# Nanobody recognition of a mixed polar and aromatic site on an ABM domain

A surface that mixes acidic side chains with aromatic rings and small residues poses a chemical problem: a binder must cover the nonpolar patches without leaving the neighbouring polar groups unpaired. Here that surface spans helices and loops of an ABM domain-containing protein from Pseudomonadota, and the binder is a 125-residue nanobody. All structures and effects described come from computational prediction, and no binding was measured.

Target sequence: MILRLWRGRIRTADRQAYADYIGETGGADYRSTPGNLGFQMLFRDLGDGRSEVTTLSWWRTLEDITAFAGADIALARYYPEDDRFLLDRPREVEHHEVSADSLFSPPSPARRDDQRSGAT

Starting nanobody: QVQLQESGGGLVQAGGSLRLSCAASGRTSIIGAMGWFRQAPGKEREFVATINLNDGSTYYTDSVKGRFTISRDNAKNTVYLQMNSLKPDDTAVYYCAARFSAFNLEMTERQIAYWGQGTQVTVSS

Residues are numbered sequentially along each chain, not by an antibody scheme. Each round mutates the parent, the best nanobody so far, and is compared with it.

In the starting model, CDR1 meets two target glutamates: its R27 forms a salt bridge with E24, and its S29 hydrogen-bonds to E81. CDR3 supplies two rings, F100 and F103, which flank the target's Y79, and polar contacts from S101, N104, R110 and Q111.

## CDR1 and the target glutamates

Round 1 changes R to S at position 27 and I to Y at position 30, and is expected to hurt greatly. In the parent, R27 pairs with target E24, while I30 grazes the target's Y21, E24, P80 and E81. The variant cannot be placed reliably on the target. Serine cannot supply the charge and tyrosine may crowd a close fit, so either mutation could be responsible.

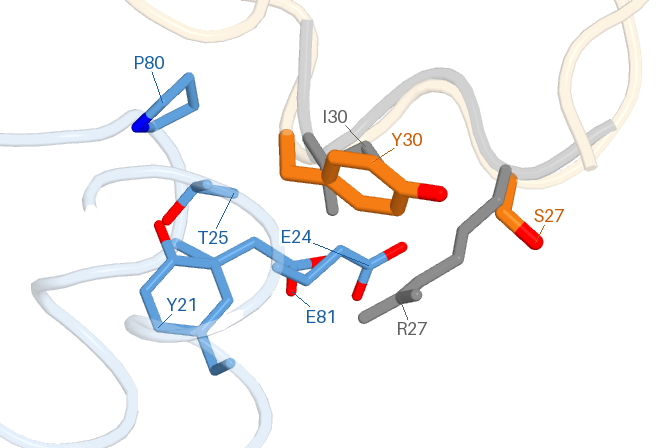
R to S at position 27 and I to Y at position 30, overlaid on the parent's pose near target Y21, E24, P80 and E81, with old side chains gray, new ones orange and target residues blue. Throughout, dashed lines are the polar contacts of just the one model drawn; the text follows the consensus of the predictions, so the two can differ.

## The centre of CDR3

In round 2, F to Y at position 100 and S to G at position 101 are together expected to help. The new tyrosine rests on the target's T25, A28 and Y79, as the phenylalanine did, though its contact with E24 drops out in this model. S101 had hydrogen-bonded to target D29 and leaned on Y79; glycine bonds to D29 through its backbone. A ring with a polar tip may suit this partly polar surface, and glycine may let the loop turn more easily, but their contributions are not separated. This variant becomes the parent.

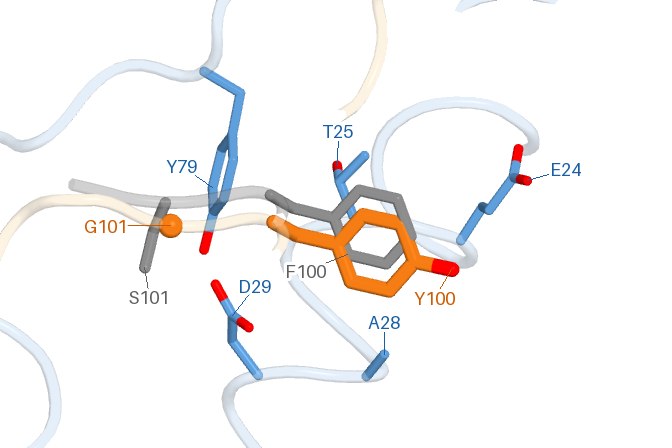
F to Y at position 100 and S to G at position 101, with target E24, T25, A28, D29 and Y79.

Round 3 pairs R to G at position 99 with G to Q at position 101, and the pair is expected to hurt severely. The parent's R99 lightly touches target D29 and A67, and its G101 holds the backbone bond to D29. The variant has no dependable binding arrangement. Plausibly, glutamine is too large for this spot, or the acidic D29 needs a positive neighbour.

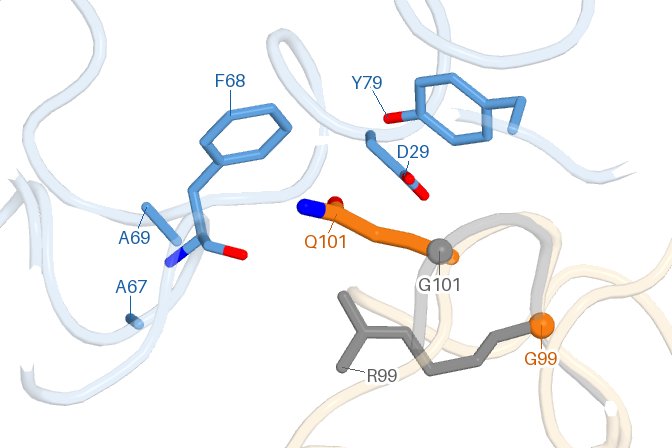
R to G at position 99 and G to Q at position 101, overlaid on the parent's pose near target D29, A67, F68 and Y79.

## The periphery and the far end of CDR3

Round 4 brings N to S at position 54 and E to A at position 109, which are expected to help. Neither position, in CDR2 and CDR3 respectively, keeps a steady contact with the target before or after. Elsewhere, the binder's R27 gains a salt bridge to target E81. Removing a negative charge may favor an acidic site, but the local contacts do not explain the gain. Both mutations are carried forward.

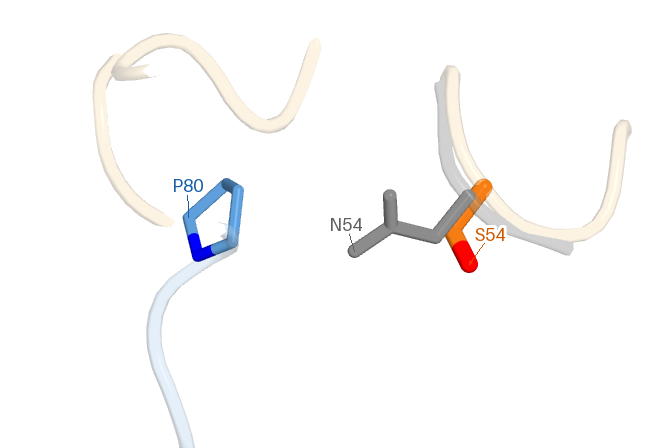
N to S at position 54, with target P80.

With R to Q at position 110 and Q to S at position 111, round 5 is expected to hurt. R110 hydrogen-bonds to the backbone of target R31 and S32, whereas glutamine keeps only the bond and packing at S32. Serine at 111 loses the bond to the target's A67 backbone and merely brushes S32. Salt bridges from binder R27 to target E81 and from binder R99 to target D29 also disappear. The shorter side chains appear to lack the necessary reach.

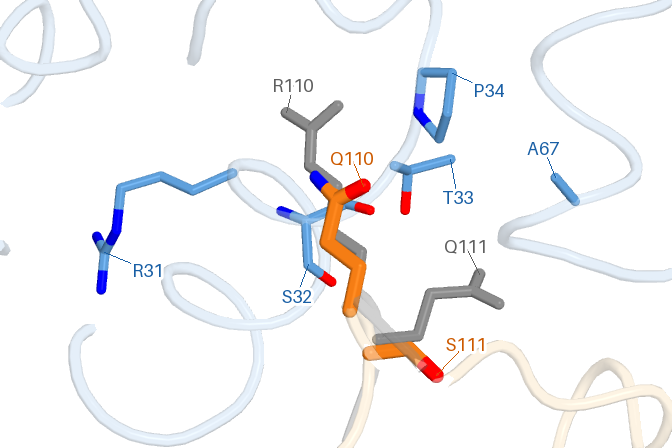
R to Q at position 110 and Q to S at position 111, with target R31, S32, P34 and A67.

Round 6, E to K at position 106 with I to V at position 112, is expected to make little difference. Neither CDR3 position contacts the target consistently in either design. The charge reversal brings no evident benefit, which suggests that a more positive binder is not automatically better. The parent is retained.

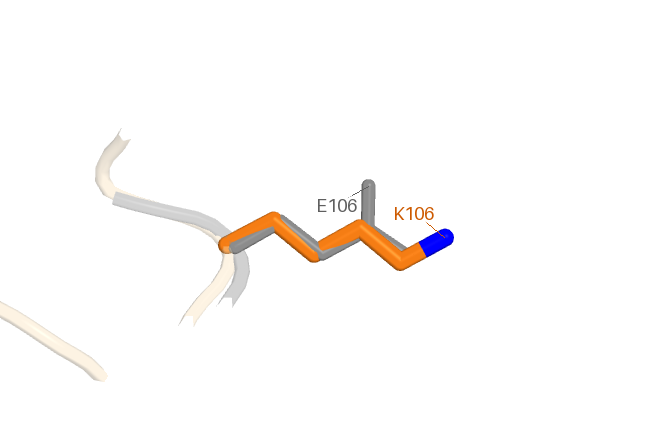
E to K at position 106, with no target residue close enough to be drawn.

## The aromatic residues of CDR3

For round 7, Y to N at position 100 and N to F at position 104 are expected to hurt badly. In the parent, Y100 covers target E24, T25, A28 and Y79, and N104 bonds to the target's T66 backbone while resting on A67. The variant's placement is uncertain. Asparagine offers far less packing surface than a ring, and phenylalanine has no side-chain hydrogen-bond donor, so each mutation gives up the chemistry its position was using.

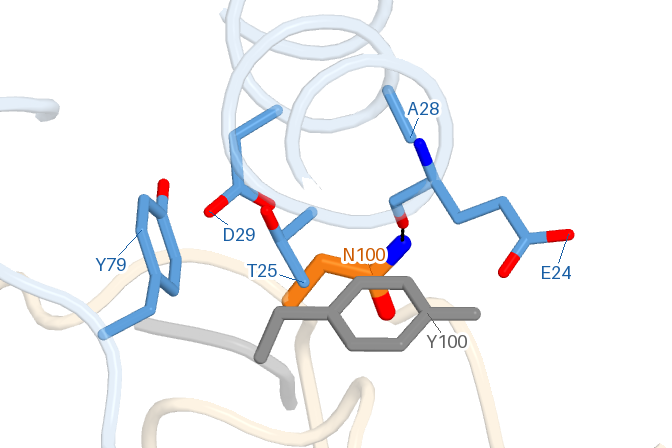
Y to N at position 100, with target E24, T25, A28, D29 and Y79.

Round 8 changes Y to G at position 100 and F to S at position 103, and is expected to hurt heavily. Besides the packing of Y100, this removes the ring that nestles against target F68, A69, R77, Y78 and Y79. No convincing complex is predicted. The two rings probably provide most of the nonpolar contact, although removing both cannot rank them.

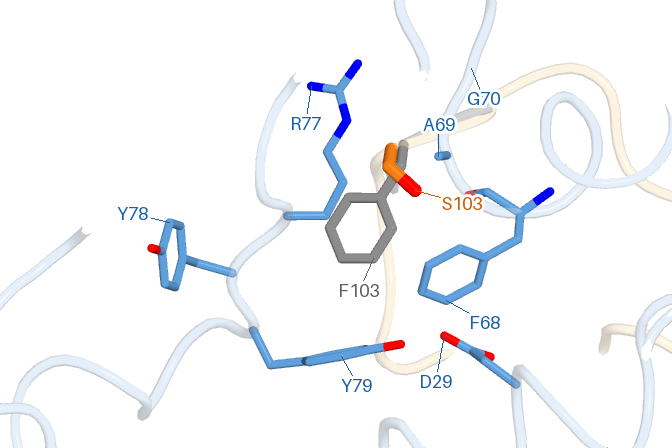
F to S at position 103, overlaid on the parent's pose near target F68, A69, R77, Y78 and Y79.

## CDR3 away from the contact surface

M to I at position 107 and I to V at position 112, tested in round 9, are expected to help. Neither position has a lasting target contact before or after, so the contacts offer no explanation. These β-branched residues may steady the loop. The valine also appeared in round 6 without a net gain, which hints at a role for position 107, but it had a different partner there. The variant is the new parent.

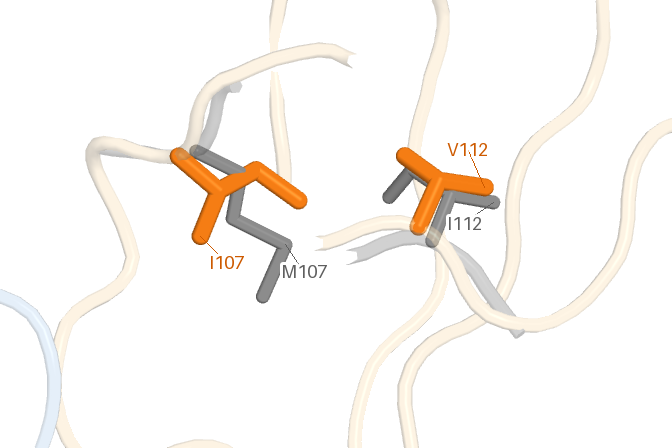
M to I at position 107 and I to V at position 112, with no target residue close enough to be drawn.

## CDR1 and the start of CDR3

Round 10 introduces I to M at position 30 and I to A at position 31, and is expected to hurt sharply. The parent's I30 skims target Y21, E24, T25, P80 and E81, and its I31 skims P80. The variant lacks a credible pose. Such light contacts hardly account for this, so the isoleucines may instead support the shape of CDR1.

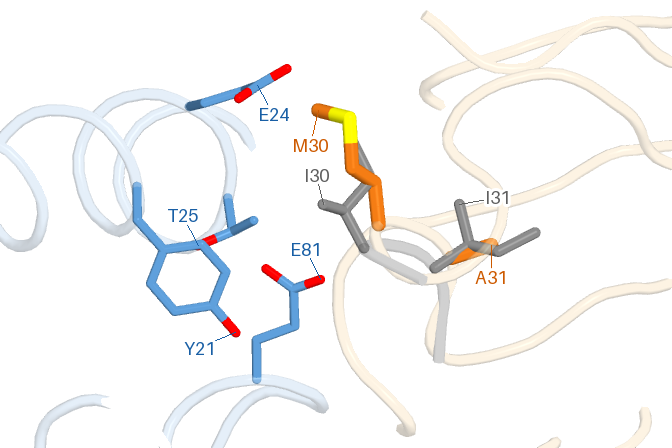
I to M at position 30 and I to A at position 31, overlaid on the parent's pose near target Y21, E24, T25 and E81.

In round 11, S to Y at position 29 and R to K at position 99 are expected neither to help nor to hurt appreciably. Tyrosine keeps the serine's packing on target E81 but loses the hydrogen bond. Lysine forms a salt bridge with target D29, which the arginine only brushes in this parent. The loss and gain may offset each other, and neither mutation is kept.

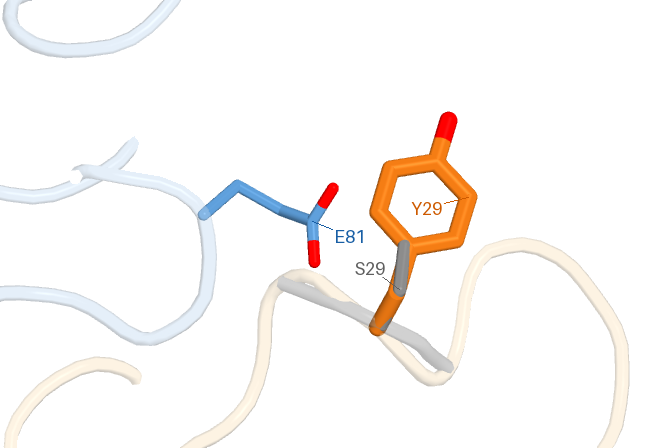
S to Y at position 29, with target E81.

## CDR3 against the target helices

Round 12 combines R to S at position 110 with Q to N at position 111, and is expected to hurt. The parent's backbone bonds to target R31, S32 and A67 are lost, along with packing on P34, and both new residues only graze S32. The binder's N104 also loses contact with target G70. As in round 5, polarity without length seems insufficient.

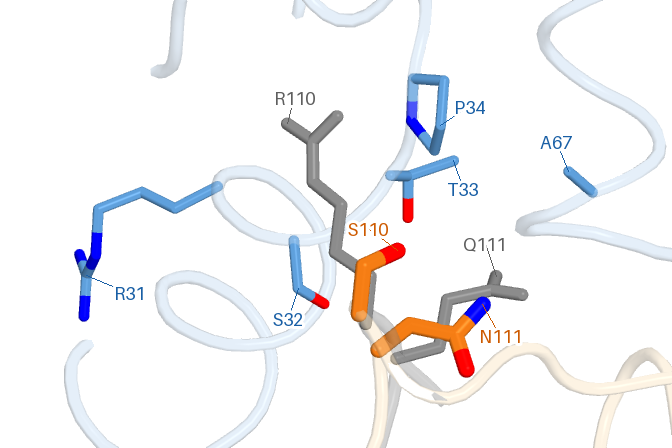
R to S at position 110 and Q to N at position 111, with target R31, S32, P34 and A67.

Reversing round 2 with Y to F at position 100 and G to S at position 101, round 13 is expected to hurt. Both rings pack on target E24, T25, A28 and Y79, and serine bonds to D29 while adding contact with Y79. The contacts therefore do not explain the decline, but the tyrosine and glycine pair is now preferred in two backgrounds.

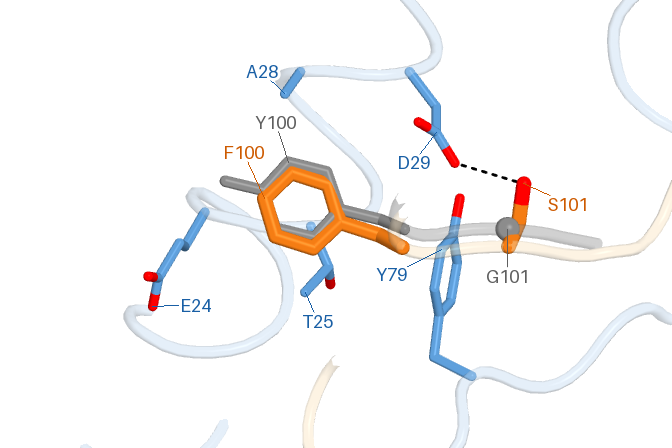
Y to F at position 100 and G to S at position 101, with target E24, T25, A28, D29 and Y79.

## Contacts shared between CDR1 and CDR3

Round 14 makes I to L at position 30 and R to D at position 99, and is expected to hurt greatly. The parent's I30 lies lightly against the target's glutamates and their neighbours, and its R99 against target D29, T33, A67 and F68. The variant has no trustworthy placement. Aspartate may repel D29, consistent with lysine being tolerated and glycine appearing in another poor variant. Leucine may also disturb CDR1.

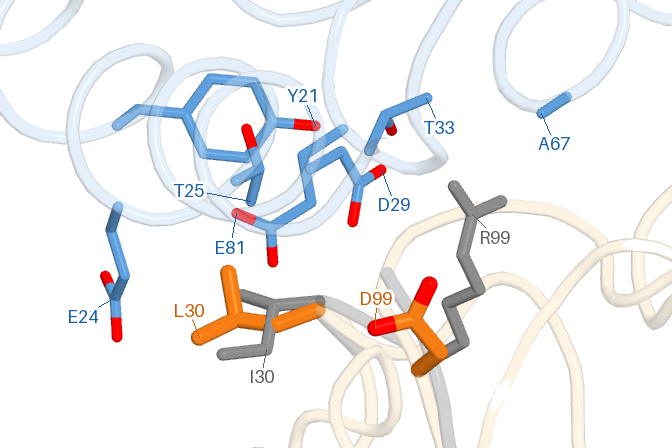
I to L at position 30 and R to D at position 99, overlaid on the parent's pose near target Y21, E24, D29 and E81.

In round 15, R to I at position 27 and F to L at position 103 are expected to hurt severely. The parent uses R27 for its salt bridge to target E24 and F103 for packing among target F68, A69, R77, Y78 and Y79. The variant's binding geometry is unresolved. Isoleucine cannot pair with a carboxylate, and leucine lacks a flat aromatic face; either loss could matter.

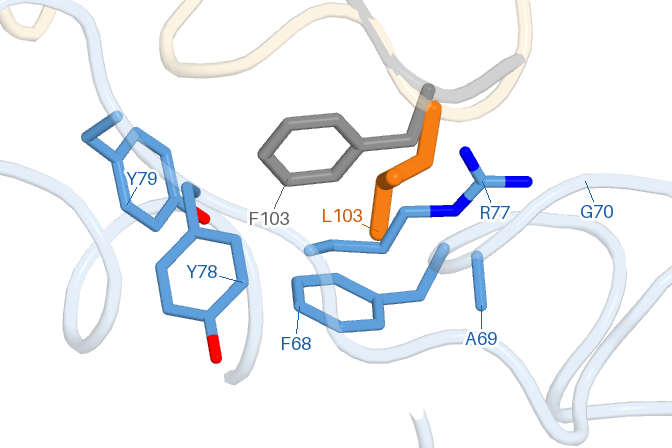
F to L at position 103, overlaid on the parent's pose near target F68, A69, R77, Y78 and Y79.

## The resulting interface

The best design is that of round 9, which carries S54, Y100, G101, I107, A109 and V112 as its changes from the start. It is predicted to be a far better binder than the starting nanobody, with a confidently modelled interface.

Final nanobody: QVQLQESGGGLVQAGGSLRLSCAASGRTSIIGAMGWFRQAPGKEREFVATINLSDGSTYYTDSVKGRFTISRDNAKNTVYLQMNSLKPDDTAVYYCAARYGAFNLEITARQVAYWGQGTQVTVSS

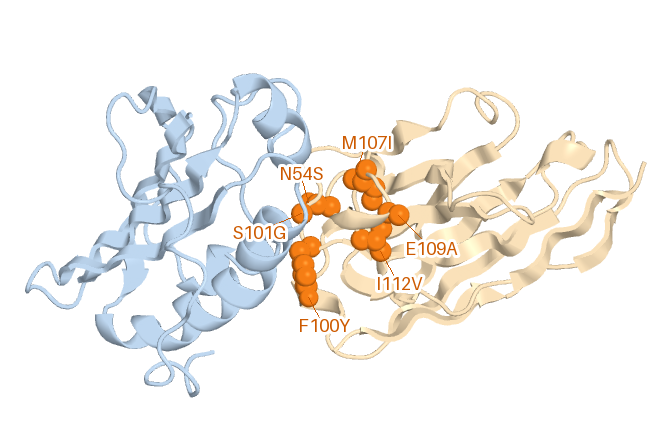
The final complex, with the target pale blue, the binder pale orange and side chains that differ from the start as orange spheres.

## What the site asks of a binder

The predictions favor aromatic rings at binder positions 100 and 103 around target Y79, with tyrosine at 100 followed by a glycine whose backbone meets target D29. They favor positive residues near the target's acids: arginine at 27 for E24, and arginine or lysine at 99 near D29. The binder's N104, R110 and Q111 donate hydrogen bonds to the target backbone, and the last two appear to need their length. Binder S29 bonds to target E81 but seems more replaceable.

The models argue against removing the rings, shortening positions 110 and 111, putting an acid at 99 or a large residue at 101, and replacing the isoleucines at 30 and 31. Because every mutation was tested with a partner, these preferences are inferences from pairs.